# Substitutions in a minibinder against TssA

The target is TssA, a type VI secretion system protein from Rhodobacterales, shown here as a sequence that may cover only one domain.

Target sequence: MMTQLASFQDVVDPAAPSGIDLRNVPEFHAIERMLDPAARESRIQPDNDGPPTTADVDWTAVFDAAADLATQGRDLRLLVIVVRALANQDGLAGLTAGVTLINETLEAHWDSVHPVLRERDDPKEAALRRINSLKQLENDDNGLLGDLEMNPIMTLPGLGIITGQNLFDAALSEFDAMNRVPSGLSADEREKLRSAYQANKNRVTAACRAVAAEQPDLAETLKKDVGEALAAVEALESRFSEKAGLSNGGGVRFPELTEFLNNAKTMMDTGMVKTDAAEPQVPENTQETNTTASAPKAASSGSSSGDINSRDDVERALGKIIAFYERTEPSSPIPHLARRVQRMVHMDFMELMSEVAPSGMKEFRNAAGVQDDKGK

Starting binder, a three-helix design of 68 residues: GDDDEEEEEERVREVIEQSMELLEEFPNNENIVDFIDDVIDVLERKFGERLKEEIEELREKLLSAVFR

The predicted pose of the binder on its target:
Amino acid sequence: MMTQLASFQDVVDPAAPSGIDLRNVPEFHAIERMLDPAARESRIQPDNDGPPTTADVDWTAVFDAAADLATQGRDLRLLVIVVRALANQDGLAGLTAGVTLINETLEAHWDSVHPVLRERDDPKEAALRRINSLKQLENDDNGLLGDLEMNPIMTLPGLGIITGQNLFDAALSEFDAMNRVPSGLSADEREKLRSAYQANKNRVTAACRAVAAEQPDLAETLKKDVGEALAAVEALESRFSEKAGLSNGGGVRFPELTEFLNNAKTMMDTGMVKTDAAEPQVPENTQETNTTASAPKAASSGSSSGDINSRDDVERALGKIIAFYERTEPSSPIPHLARRVQRMVHMDFMELMSEVAPSGMKEFRNAAGVQDDKGK
Amino acid sequence: GDDDEEEEEERVREVIEQSMELLEEFPNNENIVDFIDDVIDVLERKFGERLKEEIEELREKLLSAVFR
Repeated sequence: MMTQLASFQDVVDPAAPSGIDLRNVPEFHAIERMLDPAARESRIQPDNDGPPTTADVDWTAVFDAAADLATQGRDLRLLVIVVRALANQDGLAGLTAGVTLINETLEAHWDSVHPVLRERDDPKEAALRRINSLKQLENDDNGLLGDLEMNPIMTLPGLGIITGQNLFDAALSEFDAMNRVPSGLSADEREKLRSAYQANKNRVTAACRAVAAEQPDLAETLKKDVGEALAAVEALESRFSEKAGLSNGGGVRFPELTEFLNNAKTMMDTGMVKTDAAEPQVPENTQETNTTASAPKAASSGSSSGDINSRDDVERALGKIIAFYERTEPSSPIPHLARRVQRMVHMDFMELMSEVAPSGMKEFRNAAGVQDDKGK
Repeated sequence: GDDDEEEEEERVREVIEQSMELLEEFPNNENIVDFIDDVIDVLERKFGERLKEEIEELREKLLSAVFR
């Protein structure tokens, strides 16, 4: 474990070993807002023919803010953000360090770590909030897995930038890659995607060979780090099941992250062979179209139409509210509720709950802290 | 009145349906999942005998979203 992480493990207070729940502390929302540039929607550039660039997030500032906030509580939601910061700062080794920190936190602080266990007879229900918190590592819109997919892994002369997604896709067989293509495409469209898959596979294969030949220390580091990251994720799953009293694999699972790391490991192990005496597979005519493998994922982003046109002033106000909460409290339920109102009857879910269960709504507002915030 | 209870139950069924649609649409949203978990607690306290089946259906949807 890195020395810089030791302070995340200390007992916060003898009477309250994990301190306070951090979910609604204003500093937590401020950290969440720092992550907005990493969202998948924020990374897409109209004029960029290449893969998405590294997000404009100051990961050092994120880590420092998380470390300051950690003095108040031990909270899995904060540690998920710490994993992202470490993985973006230090690559796969950082991922291992962050996941190991969560594992050690579960070992040391299971009885008190936030979110706390709920009083339920079923252990799965008791730990539900903890599982929900940790699964945010695989959040589709703005999470660690998206960072790993869209961030550069290698950059090579003549071959360009190889992203994690490029590496993952190259590890797929053609059969599996074509099974991921959207249905309903024409024969011409399918052939373009098959050609893009093959071009990406050739480019990634050439990049792996080049790294093994020209940067053997990097090749060995990448192979070691991906193996250790995979092992750390599997160890976290096992630790959680053990602490929760569930059967092996009965607690939190990371099937997408595990698949990513497995495929990356396979591609590195088979492609980064350090021998000049081996007959290298030289990709023939690696052409200028070097980013087409990323397009299949972008092509699957069918957006909602947003065809609500009545009461323009109301719709504009709801749009501003959505944007505010997505910037300041990205995990807030308010954007989803507001969009539902825009689609169906312009009714706030919280208003409906207030009419049906007014006593419970007061408790929700106190616990969530969302409805009384007038801030932008 | 007696009509108030039927109107209340119908509105609560609407809340349950909205909650299930939110879970289907955003099964990975941490705050929505946590919020619906709290909603279930309130519903069980106030309507646990009257709307037992509907509340159980919502709970099964919540668990399915989390334990995928």

The site is largely helical. It combines a basic patch (target Arg118, Arg120 and Arg129), a polar stretch (Asn132 to Gln136) and nonpolar surfaces around Leu128 and Phe349. All structures and binding changes described here are computational predictions, not observations.

## Trial 1: D41E and F67Y

Binder Asp41, in helix 2, forms salt bridges with target Arg118 and Arg120, while Phe67, in helix 3, rests on target Lys124 and Ile131. The variant is predicted to engage the target more strongly than the starting design, and both substitutions are carried forward.

The pose shifts, and Glu41 keeps only the Arg118 bridge. Tyr67 retains the ring's contacts, hydrogen-bonds to the target's Lys124 backbone and reaches Leu246, Gly250 and Gly251. Its hydroxyl plausibly anchors the helix, although neither change is tested alone.

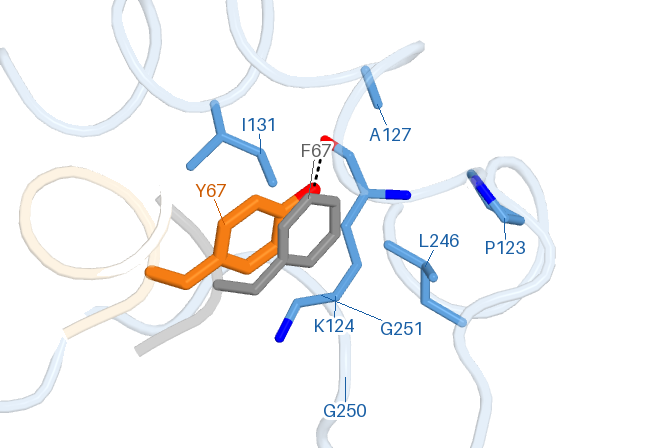
F67Y near target Lys124, Ile131 and Gly251, with the old side chain gray, the new one orange and target residues blue. Each close-up shows one of several predicted models, with close polar atoms joined by dashes; only those that persist from model to model count as bonds in the text.

## Trial 2: R11K, Q18I and N29S

In binder helix 1, Arg11 grazes target Asp348 and Gln18 lies against Val341 and Phe349. Binder Asn29, in a loop, has no lasting contact. Predicted binding is about equivalent to that of the best design so far, which is retained.

Ile18 moves to target Arg340 and Met344, Ser29 brushes Asn132, and Lys11 has no stable partner. These modest exchanges may simply balance.

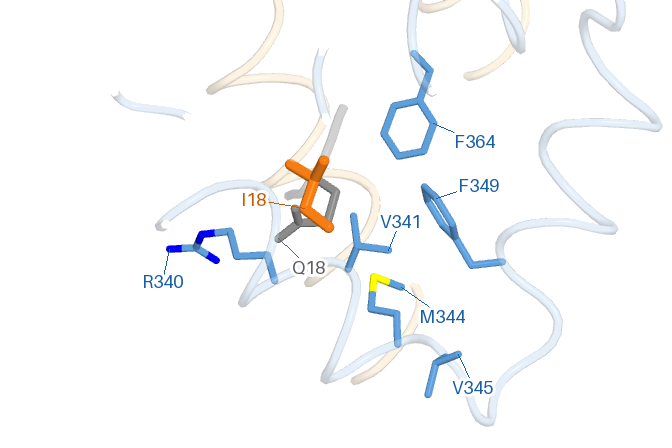
Q18I near target Arg340, Val341, Met344 and Phe349.

## Trial 3: E30Y, D38Q and V39D

In binder helix 2, Glu30 contacts target Arg77, Asn132 and Gln136, Asp38 pairs with Arg129, and Val39 sits against Met353. With these substitutions, binding is expected to weaken, and they are dropped.

Tyr30 trades target Arg77 for Lys135, and both Gln38 and binder Asp34 lack the former bridges to Arg129. Asp39 brings a charge near target Phe349 and Leu352. Lost ion pairs and a carboxylate beside nonpolar residues are both plausible costs.

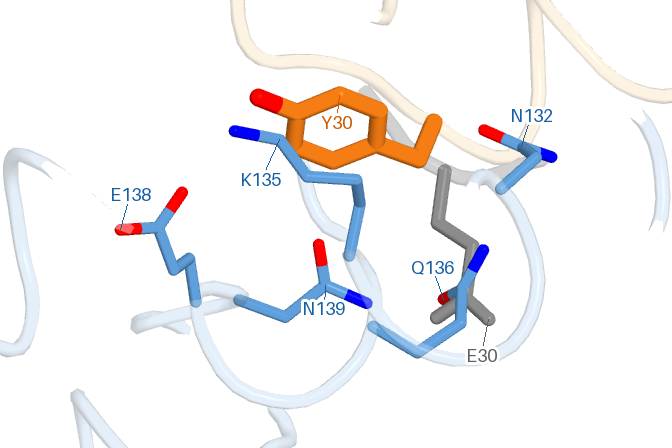
E30Y near target Asn132, Lys135 and Gln136, with the old binder laid onto the new pose.

## Trial 4: F26S, N28Y and V33W

Binder loop residue Phe26 makes no persistent target contact, Asn28 has a backbone hydrogen bond with target Gln136, and Val33 in helix 2 touches Asn132. The modelled variant engages the target far less strongly and is discarded.

Tyr28 adds target Asn139 and Trp33 adds Leu128 and Arg129, but binder Glu30 loses Asn132 and Gln136. The bulkier residues may displace it, and removing Phe26 could loosen the binder's own fold.

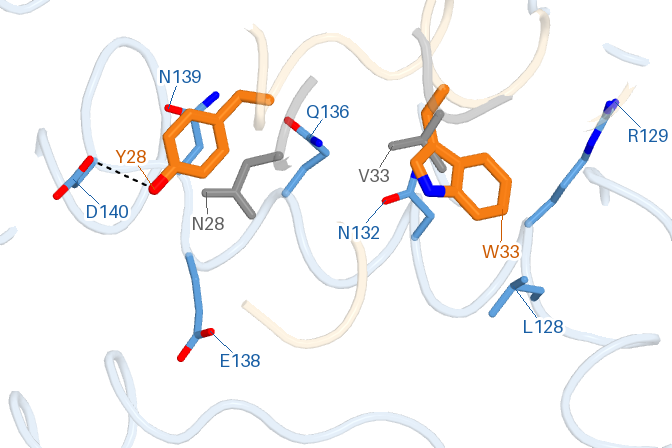
N28Y and V33W near target Leu128, Arg129, Asn132 and Asn139.

## Trial 5: R11S, E21D and Y67E

Binder Arg11 skims target Asp348, Glu21 in helix 1 now has no regular partner, and Tyr67 is anchored to the target's Lys124 backbone. Computed binding is much worse, so the best design so far stands.

Ser11 and Asp21 are unengaged. Glu67 forms a salt bridge with target Lys124 but gives up the backbone bond and the surface from Ile131 to Gly251. An ion pair seems a poor replacement for the ring.

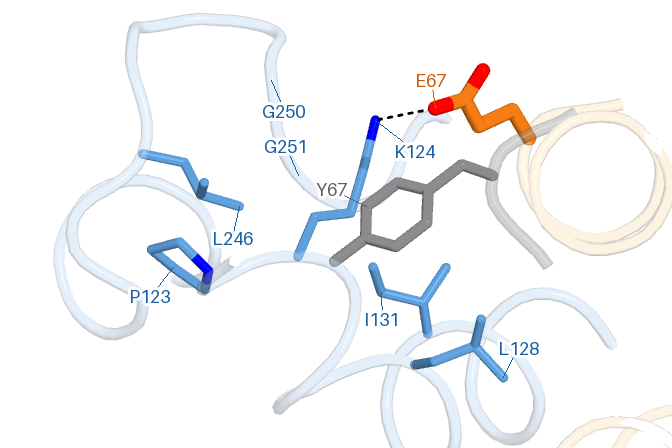
Y67E near target Lys124, Ile131, Leu246 and Gly251.

## Trial 6: E44D and V66W

Binder Glu44, in helix 2, lightly touches target Arg120, and Val66, in helix 3, fits against Leu128 and Ile131. Introducing both substitutions is predicted to weaken binding greatly, and neither is kept.

No reliable pose emerges, so new contacts cannot be assigned. Tryptophan may be too large for the space valine fills.

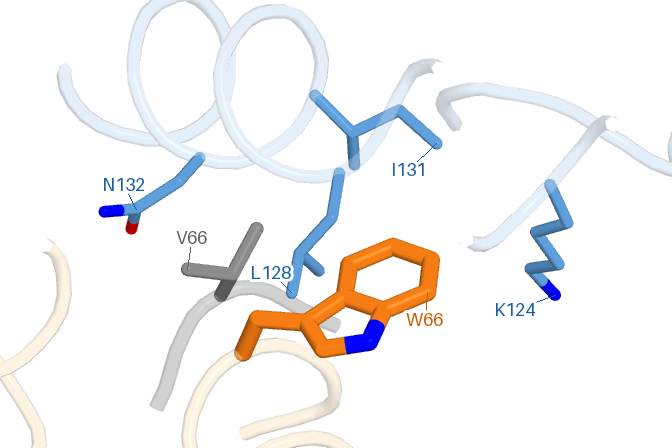
V66W near target Leu128 and Ile131.

## Trial 7: E10W, V66Q and Y67G

Binder Glu10, in helix 1, has no consistent contact, while Val66 and Tyr67 together cover target Lys124, Leu128 and Ile131. The variant is predicted to bind far less strongly and is set aside.

Its placement on the target is uncertain. A polar residue at 66 and no side chain at 67 probably strip helix 3 of much of its nonpolar contact.

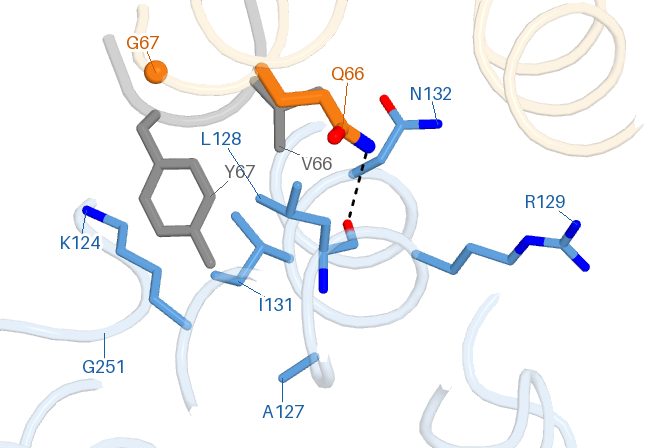
Y67G and V66Q near target Lys124, Leu128 and Ile131.

## Trial 8: E30H and R68F

Binder Glu30 spans target Arg77, Asn132 and Gln136, and the terminal Arg68 lies near the like-charged target Lys135. The prediction for this variant is worse binding, and it is not adopted.

Phe68 removes the like charge but finds no partner. His30 hydrogen-bonds to target Gln136 and loses Arg77, while binder Asn28 loses its own bond to Gln136. A rigid ring may suit position 30 poorly, as trial 3 also suggests.

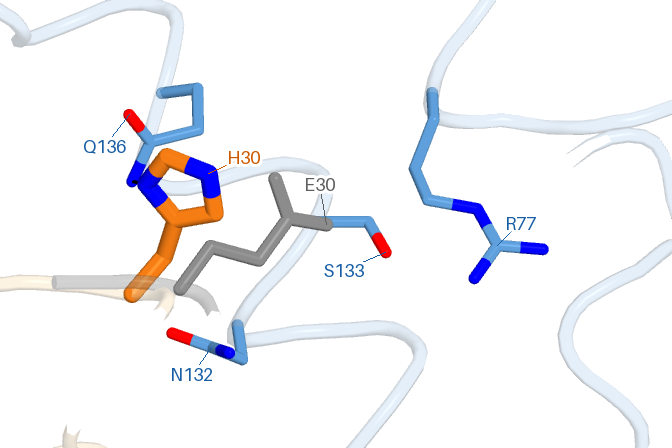
E30H near target Arg77, Asn132 and Gln136.

## Trial 9: E14R and E41I

Binder Glu14, in helix 1, pairs with target Arg340 but lies near the acidic Asp348, and Glu41 pairs with Arg118. With both replaced, binding is expected to stay about the same, and the best design so far is unchanged.

Arg14 is unengaged, Ile41 leans on target Arg118, and binder Asp34 gains a bridge to target Arg23. The charge at 41 thus appears dispensable, though compensation is possible.

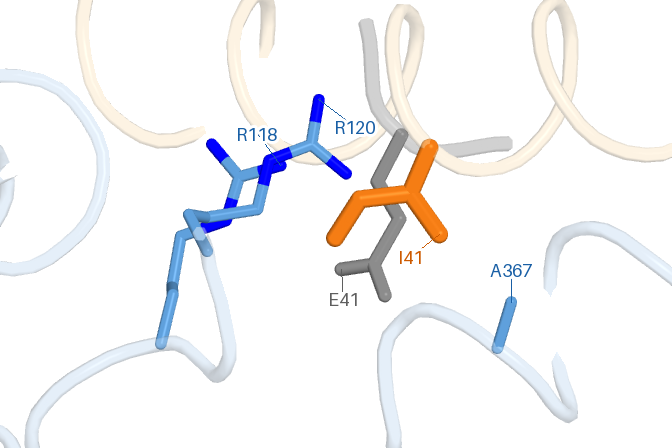
E41I near target Arg118 and Arg120.

## Trial 10: Q18L and R59Y

Binder Gln18 touches target Val341 and Phe349, and Arg59, in helix 3, forms a salt bridge with Glu125. The modelled variant engages the target less strongly and is dropped.

Leu18 only brushes target Met344. Tyr59 hydrogen-bonds to target Arg118 and Glu125, but the bridges from binder positions 59 and 41 disappear as the pose shifts. The new bonds may not repay these losses.

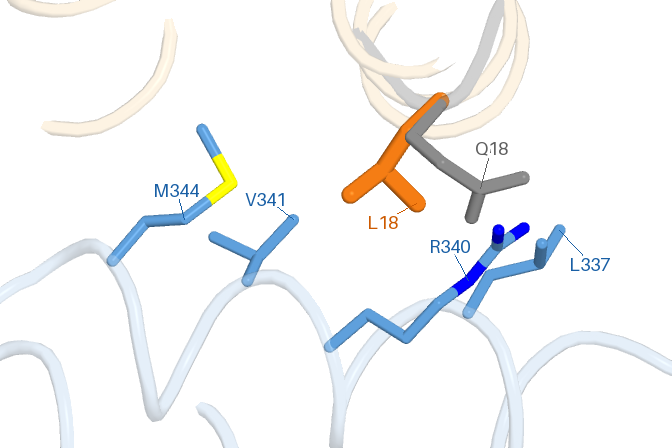
Q18L near target Arg340, Val341 and Met344, with the old binder laid onto the new pose.

## Trial 11: E30Q and Y67F

Binder Glu30 lies against target Arg77, Asn132 and Gln136, and Tyr67 bonds to the Lys124 backbone. Computed binding is far worse than for the best design so far, which remains in place.

Gln30 preserves its contacts and adds a hydrogen bond to target Ser133. Phe67 loses the backbone bond along with target Leu246, Gly250 and Gly251. The missing hydroxyl is the likelier cause, though position 30 also loses its charge.

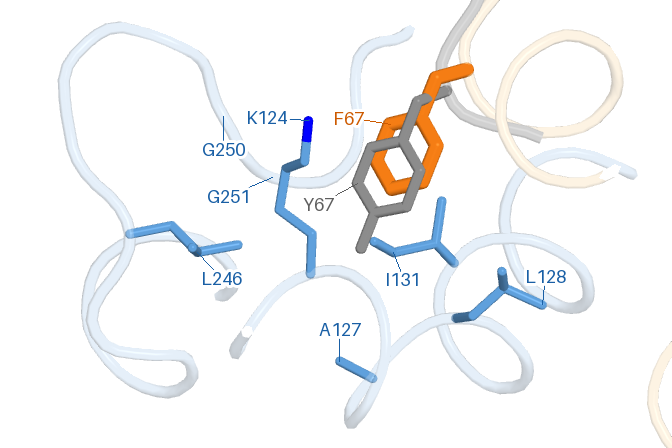
Y67F near target Lys124, Ile131, Leu246 and Gly251.

## Trial 12: E30V, E44A and Y67H

Binder Glu30 reaches target Arg77, Glu44 grazes Arg120, and Tyr67 spans Lys124, Ile131 and Gly251. These substitutions are expected to weaken binding sharply and are not retained.

Val30 no longer reaches target Arg77, and Ala44 is unengaged. His67 bonds to the target's Gly250 backbone instead of Lys124 and loses Ile131. Shorter side chains probably leave these surfaces underfilled.

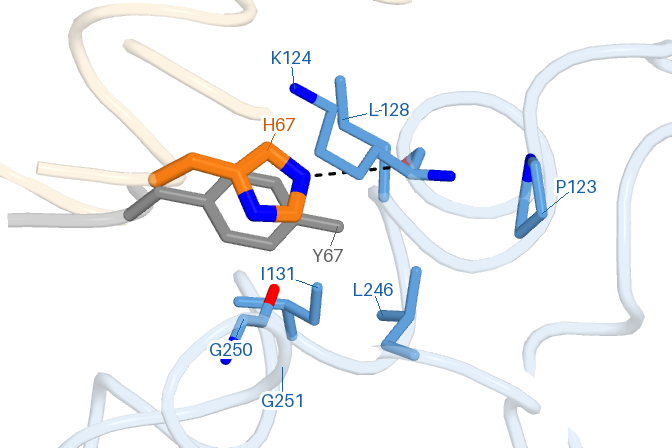
Y67H near target Lys124, Ile131 and Gly250.

## Trial 13: Q18I, E30M and N31D

Binder Gln18 contacts target Val341 and Phe349, Glu30 contacts Arg77, Asn132 and Gln136, and Asn31 in helix 2 skims Arg23. The variant is predicted to engage the target more strongly and becomes the best design so far.

Ile18 rests on target Phe349. Met30 keeps the glutamate's contacts and adds target Arg23 and Ser133, while Asp31 pairs with Arg23 and touches Ala367. A flexible chain beside a complementary charge plausibly explains the gain, since Q18I also appears in the neutral trial 2, but no substitution is isolated.

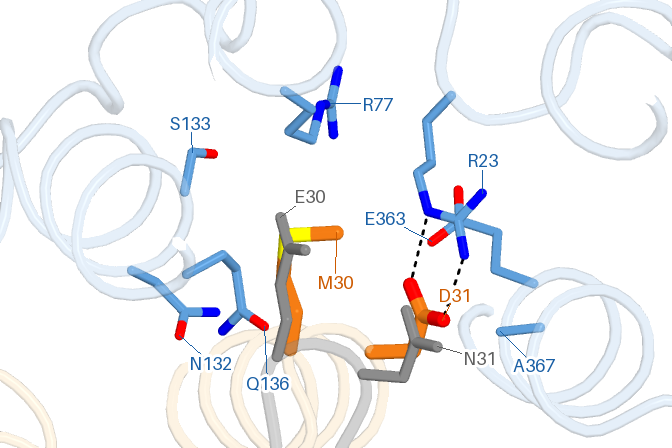
E30M and N31D near target Arg23, Arg77, Asn132 and Gln136.

## Trial 14: G1S and F35M

Binder Gly1 has no sustained contact, whereas Phe35, in helix 2, nestles among target Phe349, Met353, Gly360 and Phe364. Predicted binding is roughly equivalent, and the variant is not carried forward.

Neither new residue holds a stable contact. The contacts do not explain why losing the ring costs so little.

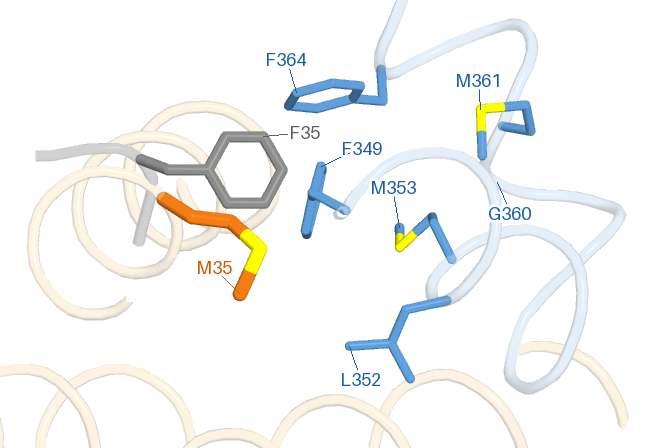
F35M near target Phe349, Met353 and Phe364.

## Trial 15: D34N, E41Q and Y67F

In binder helix 2, Asp34 pairs with target Arg129 and Glu41 with Arg118, while Tyr67 bonds to the Lys124 backbone. With these substitutions, modelled binding weakens greatly, and they are discarded.

Both salt bridges become hydrogen bonds, and Phe67 again loses the backbone bond and target Gly251. The result echoes trial 11 and points to the hydroxyl, although neutralizing the acids may contribute.

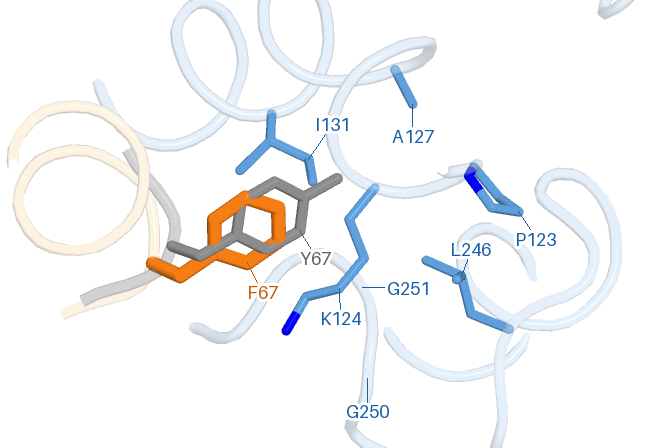
Y67F near target Lys124, Ile131 and Gly251.

## Trial 16: N28K and R59K

Binder Asn28 has a backbone hydrogen bond with target Gln136, and Arg59 pairs with Glu125. The variant is predicted to bind about as strongly as the best design so far and does not replace it.

Lys59 keeps the bridge. Lys28 retains the backbone bond, adds one to the target's Glu138 backbone and pairs with Asp140 and Glu256. These interactions may be worth little in water, or be offset by binder Leu22 leaving target Phe349.

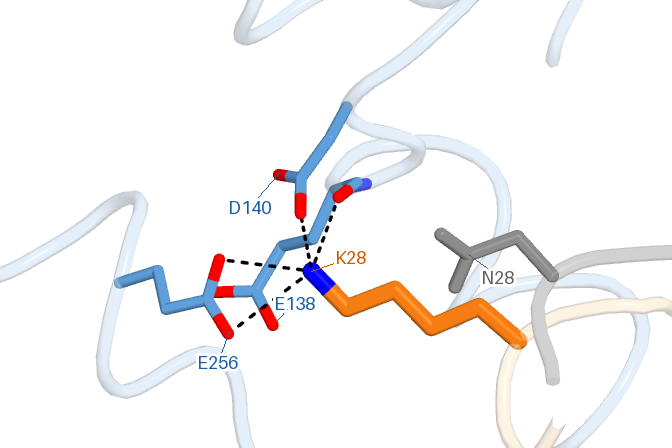
N28K near target Glu138, Asp140 and Glu256.

## The final design and what the target favors

The best design overall comes from trial 13 and carries Q18I, E30M, N31D, D41E and F67Y. Its interface is confidently modelled, and its predicted binding exceeds that of the start.

Final sequence: GDDDEEEEEERVREVIEISMELLEEFPNNMDIVDFIDDVIEVLERKFGERLKEEIEELREKLLSAVYR

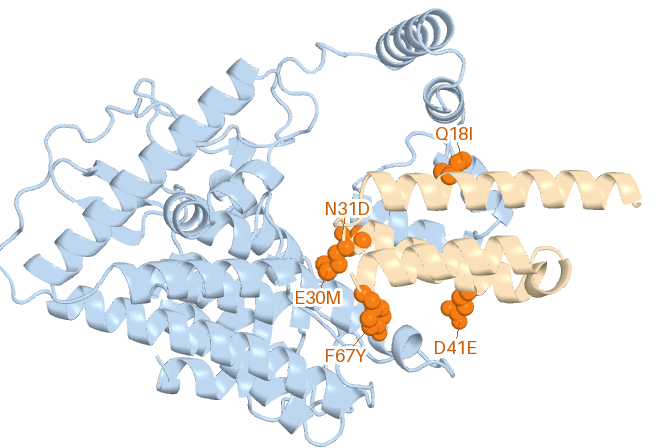
The final complex, with the target pale blue, the binder pale orange and side chains that differ from the start as orange spheres.

The predictions most consistently favor tyrosine at binder position 67, with its ring against target Ile131 and a hydrogen bond to the Lys124 backbone. Every variant replacing it fares far worse, though each carries other changes. Beside it, they favor a compact nonpolar residue at 66, which joins binder Leu62 on target Leu128.

In helix 2, the favored design has flexible methionine at 30 and acids at 31, 34, 37 and 38 facing the target's arginines. Nonpolar binder residues at 15, 18, 35 and 39 cover the surface around target Phe349 and Met353, and a positive charge at 59 complements target Glu125. Positions 35 and 41 appear to tolerate some change.

The predictions argue against rings at 30, added bulk at 33 or 66, a polar residue at 66 and a charge at 39, although each comes from combined substitutions. Extra contacts alone do not ensure better predicted binding, particularly when they displace existing ones.